Mutating a minibinder against a Microbacterium 2'-5' RNA ligase family protein

The target is a 2'-5' RNA ligase family protein from Microbacterium.

Target sequence: MEHHRLVTIMATPGEVAATVDRRRRPVHVTLVGNFHVDPKAHDVLSTDLATVTSSVQAFQVRLGPAAQFGGSHNIPVLLAEHPMFHLLHTALAARVKGLTGFAAAEPAYWTGGYRPHVTLGTVVNAVEGELLTVNWITLVALEGRTGRRLSTVQLTPR

Starting binder sequence: MTELEKAVEALIELLDGPEADEVLAEIAEELGDEVADVVSVFKAITSDMSIPEREEIGVALTERLAKGNPEMKEKIQKLLAKFHGRKLN

Here is the predicted structure of the unmutated complex.
Amino acid sequence: MEHHRLVTIMATPGEVAATVDRRRRPVHVTLVGNFHVDPKAHDVLSTDLATVTSSVQAFQVRLGPAAQFGGSHNIPVLLAEHPMFHLLHTALAARVKGLTGFAAAEPAYWTGGYRPHVTLGTVVNAVEGELLTVNWITLVALEGRTGRRLSTVQLTPR
Amino acid sequence: MTELEKAVEALIELLDGPEADEVLAEIAEELGDEVADVVSVFKAITSDMSIPEREEIGVALTERLAKGNPEMKEKIQKLLAKFHGRKLN
């Protein structure tokens, strides 16, 4: 039985490398959490990404307040609230739910449960009040400890 | 629930019609340029979707704009009621 591919869509200030170490991800805000799709759906998914982002210009979000995520409230984050994240999340979610083999890994965090944020860690040490510019939106396949860039869109400068 | 959906539907109809620029300017004046930009993107990226899909997205966006912000919520409610009363049907 063919294994469905796990993917995610993320927003970043800089271009995401073709291969990403998942333990050392650049600063990013997840637009669409991890989900499975049939590998055959990749071209449609890439087209949907391009369509949804085609009119979006680069934008800034102020990071904060700090919060703790996860079931044990032990994952430090900075919230990244901006209406563009919510629009993009909802529009992308509407399109990807129709794709062959779709299954959200954690459906509770989709739509009403979506809370845009930056996860803090040893590589990412953002501070509350800092401005993050979203310049890139990237579809990443998650393959064990690595992520592979499947497609990317550079947002139009303001 | 049906009242918010009706108001969002009315907004979508205005954005698809000849008054779209005036509606966006009213949004910018009352809610700010950033919100108006988001609504303009909403119009553009959902234009090929069915009306029910666009309403669902518009309702979700409205709820997020209002969340935790009572002043914004009041402004949104007044503006949507104004647009609902303006519908041409």

All structures and effects on binding described here come from computational prediction, not measurement.

1. The first candidate is V38M/R64Y. Binder Val38, in helix 3, rests against target Pro83, Met84 and Leu87, while Arg64, in helix 4, touches target His86 and hydrogen-bonds to the backbone of Thr111 and Gly112. This variant is predicted to be a weaker binder than the starting design, which remains the parent sequence. Met38 misses Leu87, and Tyr64 trades the backbone bonds for a bond to His86 and contact with Pro83. Either loss could be responsible.

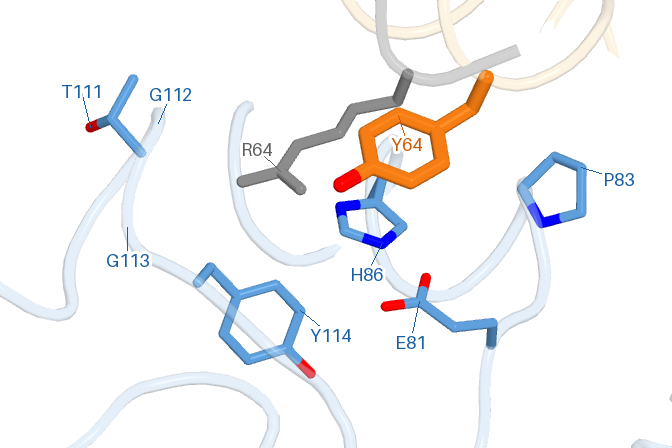
R64Y near target Pro83, His86, Thr111 and Gly112, with the old side chain in gray, the new one in orange and target residues in blue. Dashes in these pictures mark polar contacts in a single prediction; only those that persist from model to model count as bonds in the text.

2. V38T/R64Q changes the same pair: the valine on target Pro83, Met84 and Leu87, and the arginine reaching His86, Thr111 and Gly112. If you make these mutations, predicted binding goes up, and both enter the parent sequence. Thr38, branched like valine, keeps the same packing. Gln64 retains the backbone bonds and adds one to His86, while binder Lys67 now bonds to the Gly112 backbone. Adding polar groups while preserving the fit probably helps, though neither mutation can be credited alone.

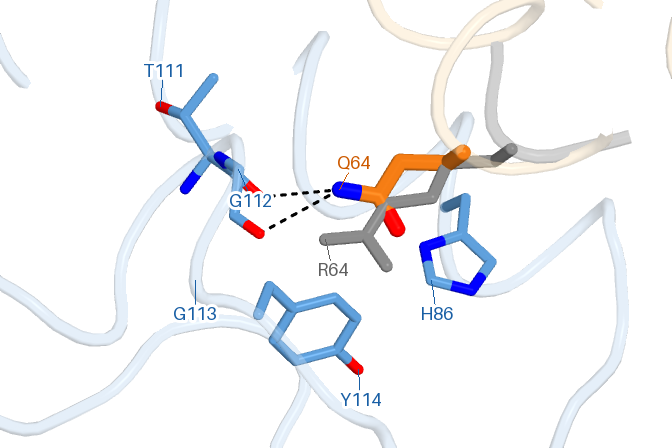
R64Q beside target His86 and the loop from Thr111 to Tyr114.

3. V35M replaces a helix 3 valine that only grazes target Pro83. In the prediction, this variant seems to bind more strongly than the parent sequence, so Met35 is carried forward. The longer, flexible side chain settles against the proline ring, likely extending the nonpolar contact. Binder Gln64 also gains a hydrogen bond to target Thr90, while binder Asp48 loses its salt bridge to target Arg95.

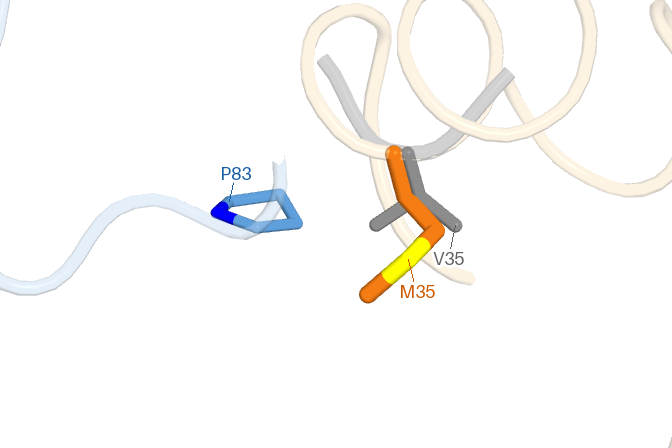
V35M next to target Pro83.

4. This candidate is T38Y/K67T. Binder Thr38 now touches target Pro83 and Leu87 and hydrogen-bonds to the Met84 backbone; Lys67, in the loop after helix 4, bonds to the backbone of target Gly112. The variant is a weaker predicted binder than the parent sequence and is dropped. Both hydrogen bonds disappear, and binder Met35 leaves Pro83. Tyr38 still meets Pro83 and Leu87, but its ring may crowd its neighbors, and Thr67 is probably too short to reach the target.

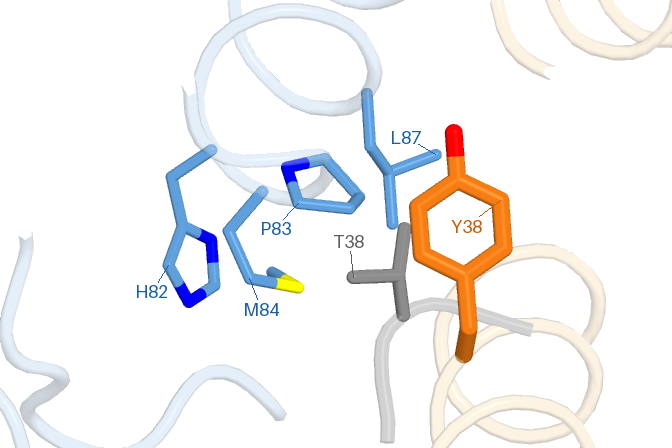
T38Y with target His82, Pro83, Met84 and Leu87.

5. V41I/Q64T alters a helix 3 valine lying on target Met84 and Leu87, and the glutamine that bonds to target His86 and Thr90 and touches Thr111. With these mutations, computed binding goes down sharply, and the parent sequence stays. Ile41 adds contact with target Ser55, and Thr64 bonds to His86 and the Thr111 backbone but not Thr90. The contacts do not explain so large a drop. Isoleucine may be too bulky here, or threonine too short to span the gap comfortably.

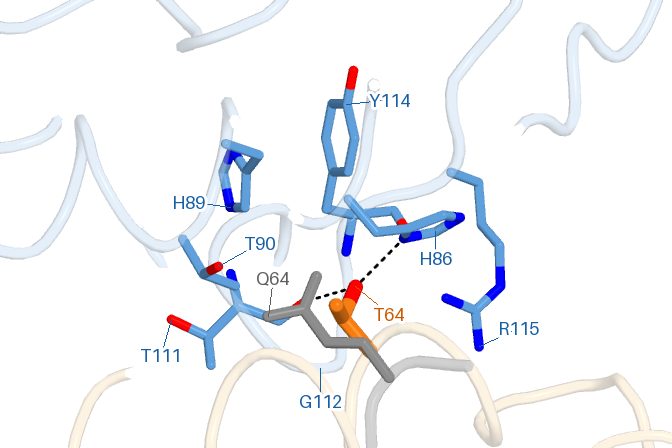
Q64T among target His86, Thr90, Thr111 and Gly112.

6. E34R/T38V reverses the charge of a helix 3 glutamate touching target His82 and removes the hydroxyl that bonds to the target's Met84 backbone. The modelled variant seems to bind less strongly than the parent sequence and is set aside. Arg34 bonds to His82 and touches target Pro83. Val38 covers target Pro83, Met84 and Leu87, but its side chain cannot hydrogen-bond. This suggests that the hydroxyl is useful, although the charge reversal may share the blame.

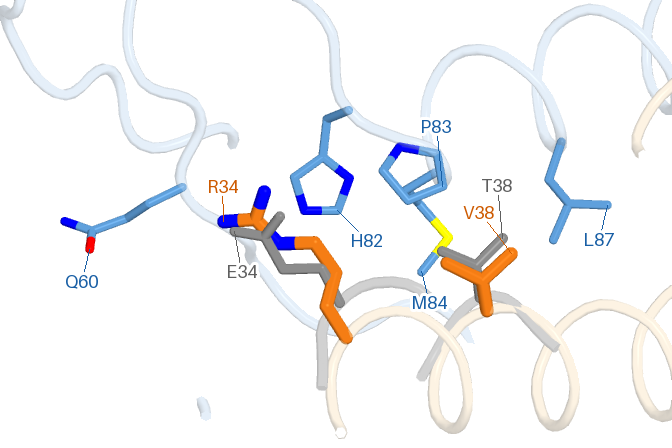
T38V and E34R with target Gln60, His82, Pro83, Met84 and Leu87.

7. In A7M/D37E, binder Ala7 sits in helix 1 without steady target contact, and Asp37, in helix 3, forms a salt bridge with target Arg158. The variant is predicted to be a stronger binder than the parent sequence and replaces it. Glu37 keeps the salt bridge and also leans on target Met84, plausibly thanks to its extra methylene. Binder Ile57 picks up target Ala94. Met7 makes no steady contact, but an indirect contribution through the binder's fold cannot be excluded.

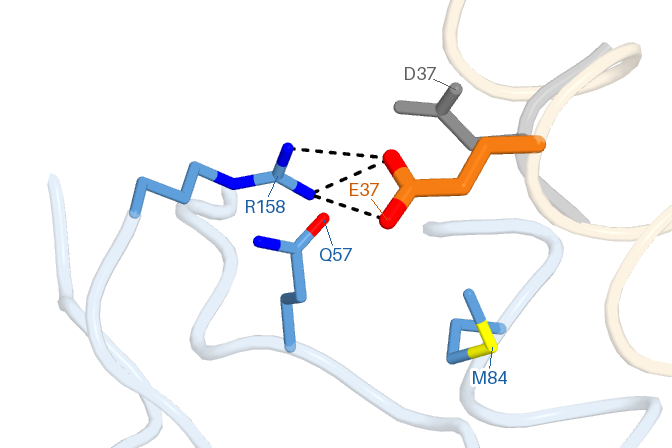
D37E near target Gln57, Met84 and Arg158.

8. E34S shortens the binder glutamate that rests on target His82. If you make this mutation, predicted binding stays about level, and the parent sequence is kept. Ser34 hydrogen-bonds to His82 and touches target Pro83. Binder Gln64 meanwhile switches its bonds from target His86 and Thr90 to the backbone of Thr111 and Tyr114. The two polar arrangements may be roughly equivalent.

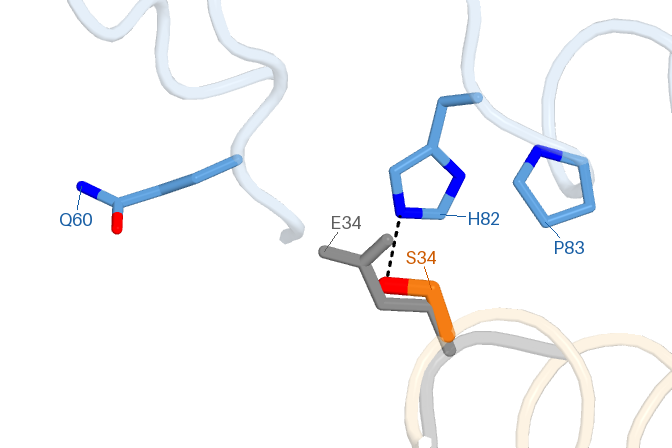
E34S beside target Gln60, His82 and Pro83.

9. G68Q adds a side chain to a binder loop glycine that has no lasting target contact. This variant seems, by computation, to bind about as strongly as the parent sequence and is not adopted. Gln68 reaches target Glu81, but a flexible polar side chain at the rim probably buries too little surface to matter.

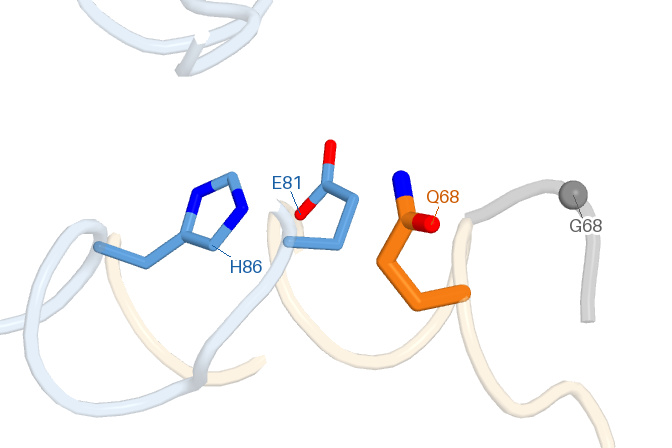
G68Q near target Glu81 and His86, with the old binder laid onto the new pose.

10. E34S/A44N pairs the change at the glutamate on target His82 with one at a helix 3 alanine that just brushes target Ser55. Predicted binding is essentially no different from that of the parent sequence, which stays. Ser34 again bonds to His82 and touches target Pro83, while Asn44 engages Ser55 no more than alanine does. Both positions appear to tolerate these small polar residues.

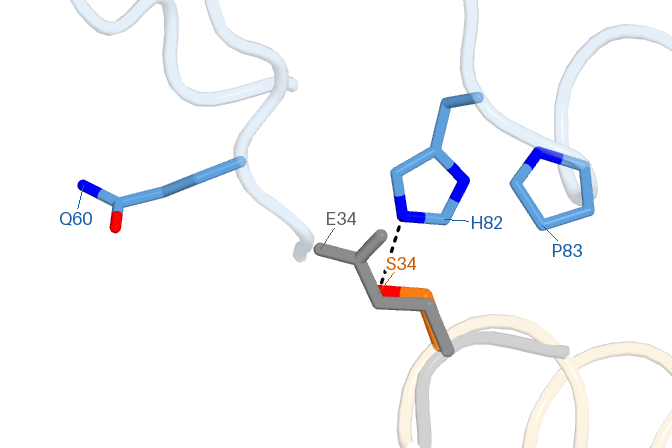
E34S, from the E34S/A44N candidate, with target Gln60, His82 and Pro83.

11. This candidate is V41A/L61K. Binder Val41 contacts target Ser55, Met84 and Leu87, and Leu61, in helix 4, lies against target His86 and Leu87. When both are mutated, predicted binding falls steeply, and the candidate is discarded. No reliable bound arrangement emerges, so new contacts cannot be assigned. Alanine likely leaves a hole beside Leu87, and lysine would put a charge on the same nonpolar patch; either could be damaging.

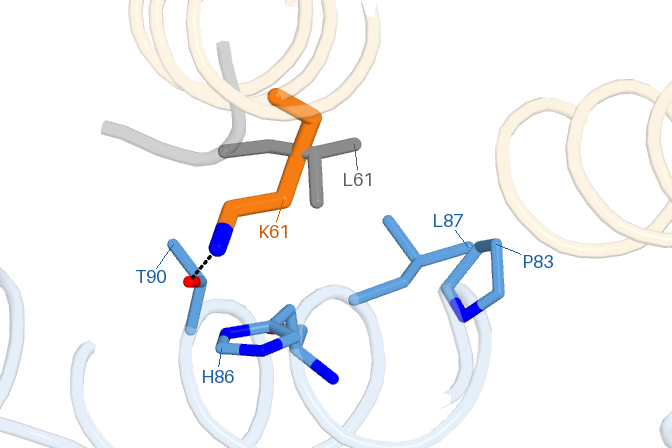
L61K with target Pro83, His86, Leu87 and Thr90.

12. F42Y/Q64H changes a helix 3 phenylalanine on target Leu87 and the glutamine bonded to target His86 and Thr90. The variant seems to bind less strongly than the parent sequence in the prediction, and neither mutation is kept. Tyr42 still touches Leu87. His64 keeps the His86 bond and exchanges Thr90 for the backbone of target Gly112 and Tyr114. The contacts show no clear cause, though a hydroxyl in nonpolar surroundings at 42 or a rigid ring at 64 might be costly.

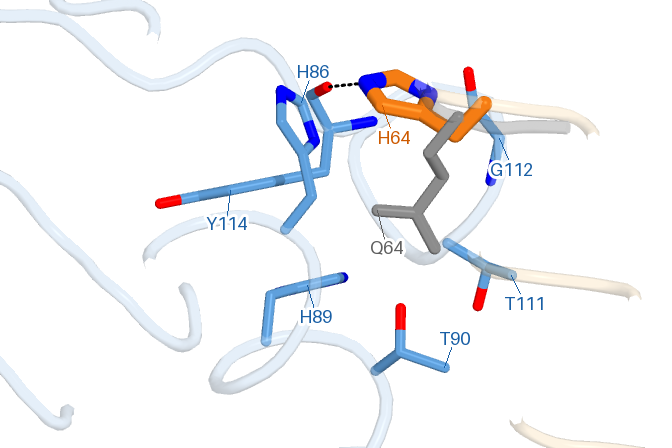
Q64H among target His86, Thr90, Gly112 and Tyr114.

13. Q64W changes only the binder glutamine, with its bonds to target His86 and Thr90 and its contact with Thr111. This variant is predicted to be a far weaker binder than the parent sequence and is rejected. Trp64 keeps His86 but turns toward target Glu81, His82 and Pro83. Binder Leu61 loses target His86 and Leu87, and binder Thr38 loses its backbone bond. The large indole apparently makes its own contacts at the expense of the central packing.

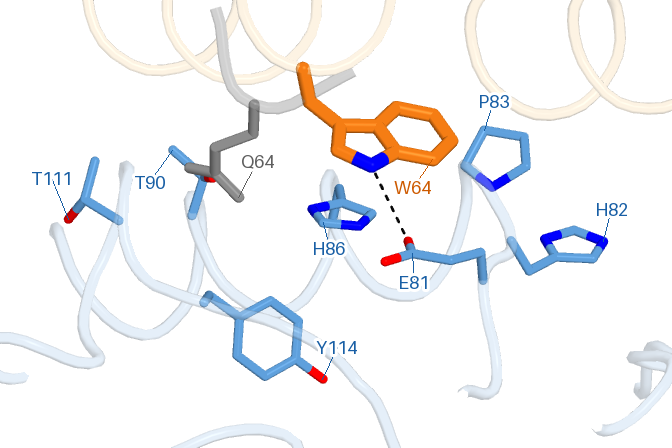
Q64W with target Glu81, His82, Pro83, His86, Thr90 and Thr111.

14. I57G removes a helix 4 side chain that touches target Ala94. If you make this mutation, computed binding drops a long way, so Ile57 stays. Gly57 only skims target Thr90, and the hydrogen bonds from binder Thr38 to target Met84 and from binder Gln64 to Thr90 vanish. Besides giving up nonpolar contact, glycine probably loosens the helix that also presents Leu61 and Gln64.

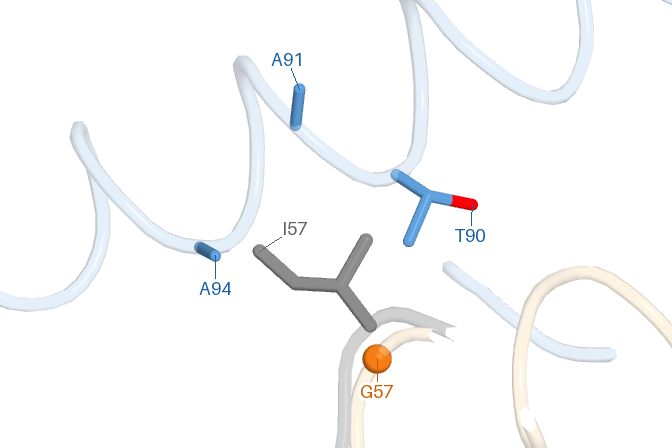
I57G near target Thr90, Ala91 and Ala94.

15. M49L swaps a binder loop methionine that hardly meets target Arg95. The modelled variant seems to bind about as strongly as the parent sequence, which is retained. Leu49 is equally marginal against Arg95, suggesting that the choice between these nonpolar side chains matters little at this edge.

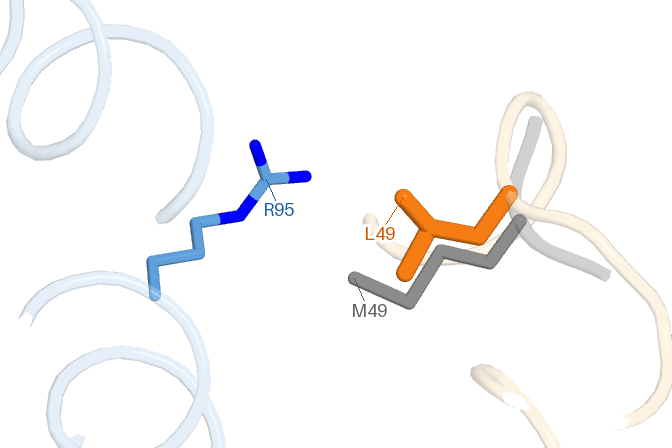
M49L beside target Arg95.

16. L65T replaces a helix 4 leucine lying on target Pro83 and His86. The variant is predicted to be much the same as the parent sequence in binding and is not carried forward. Thr65 keeps only Pro83, and binder Gln64 loses its bonds to target His86 and Thr90 while touching Gly112. Those particular bonds therefore look dispensable, though a new contact between binder Ala60 and Thr90 may compensate.

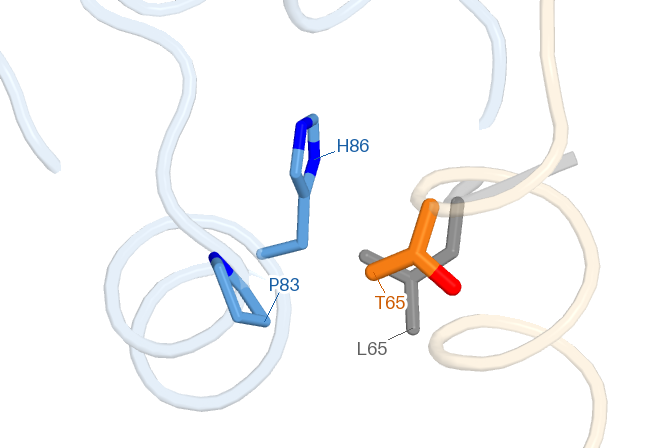
L65T with target Pro83 and His86.

17. T38W replaces the binder threonine that sits on target Pro83, Met84 and Leu87 and bonds to the Met84 backbone. With this mutation, predicted binding goes down, and Thr38 is kept. Trp38 touches the same residues and bonds to the Pro83 backbone instead, but binder Glu34, Met35 and Glu37 lose their packing on target His82, Pro83 and Met84, respectively. As with tyrosine, a bulky ring seems to lift this end of helix 3 away. The return of the salt bridge from binder Asp48 to target Arg95 does not make up for it.

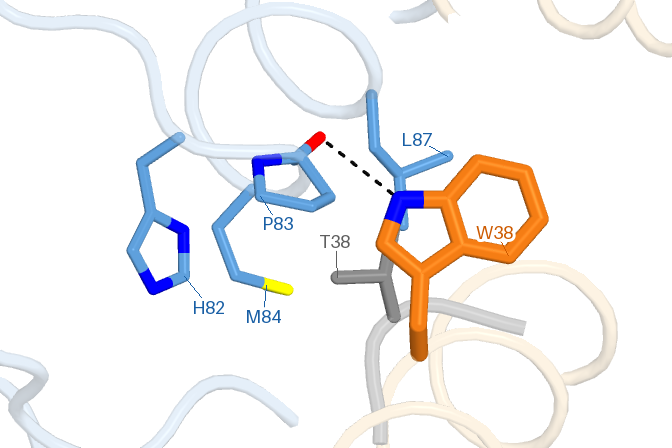
T38W among target His82, Pro83, Met84 and Leu87.

The best design overall is candidate 7, carrying A7M/V35M/D37E/V38T/R64Q. It is predicted to bind far more strongly than the starting design, and its interface is modelled with confidence.

Final binder sequence: MTELEKMVEALIELLDGPEADEVLAEIAEELGDEMAETVSVFKAITSDMSIPEREEIGVALTEQLAKGNPEMKEKIQKLLAKFHGRKLN

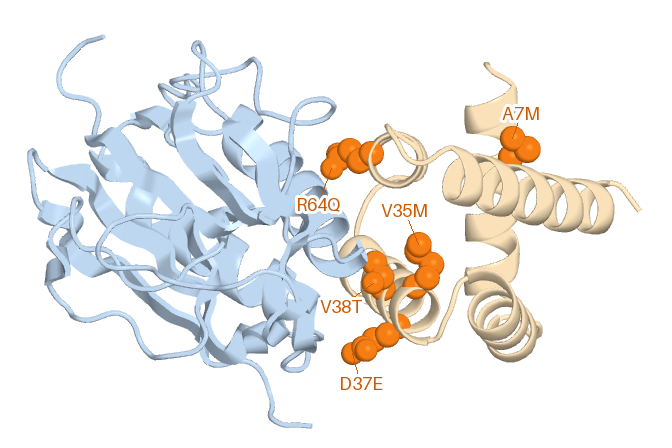
The whole final complex, with the target in pale blue, the binder in pale orange and the side chains that differ from the start as orange spheres.

The predictions favor a binder whose helices 3 and 4 surround target Leu87 with nonpolar side chains. Binder Val41, Phe42, Ile45 and Leu61 do this, while Met35 covers target Pro83 and Ile57 reaches target Ala94. Around that core, they favor polar residues of fitting length: a compact threonine at 38 for the target's Met84 backbone, glutamate at 37 for Met84 and Arg158, a slender glutamine at 64 between His86 and the Thr111 loop, and lysine at 67 for the Gly112 backbone. Several of these preferences rest on paired mutations, and that for Ile45 on contacts alone.

The predictions argue against bulky residues at binder position 38, aromatic rings at 64, glycine at 57, and shrinking 41 while placing a charge at 61. The paired change to isoleucine at 41 and threonine at 64 is also strongly disfavored. Serine at 34 and the substitutions tried at 44, 49, 65 and 68 leave predicted binding about level, so preserving the central fit appears to matter more than adding contacts at the rim.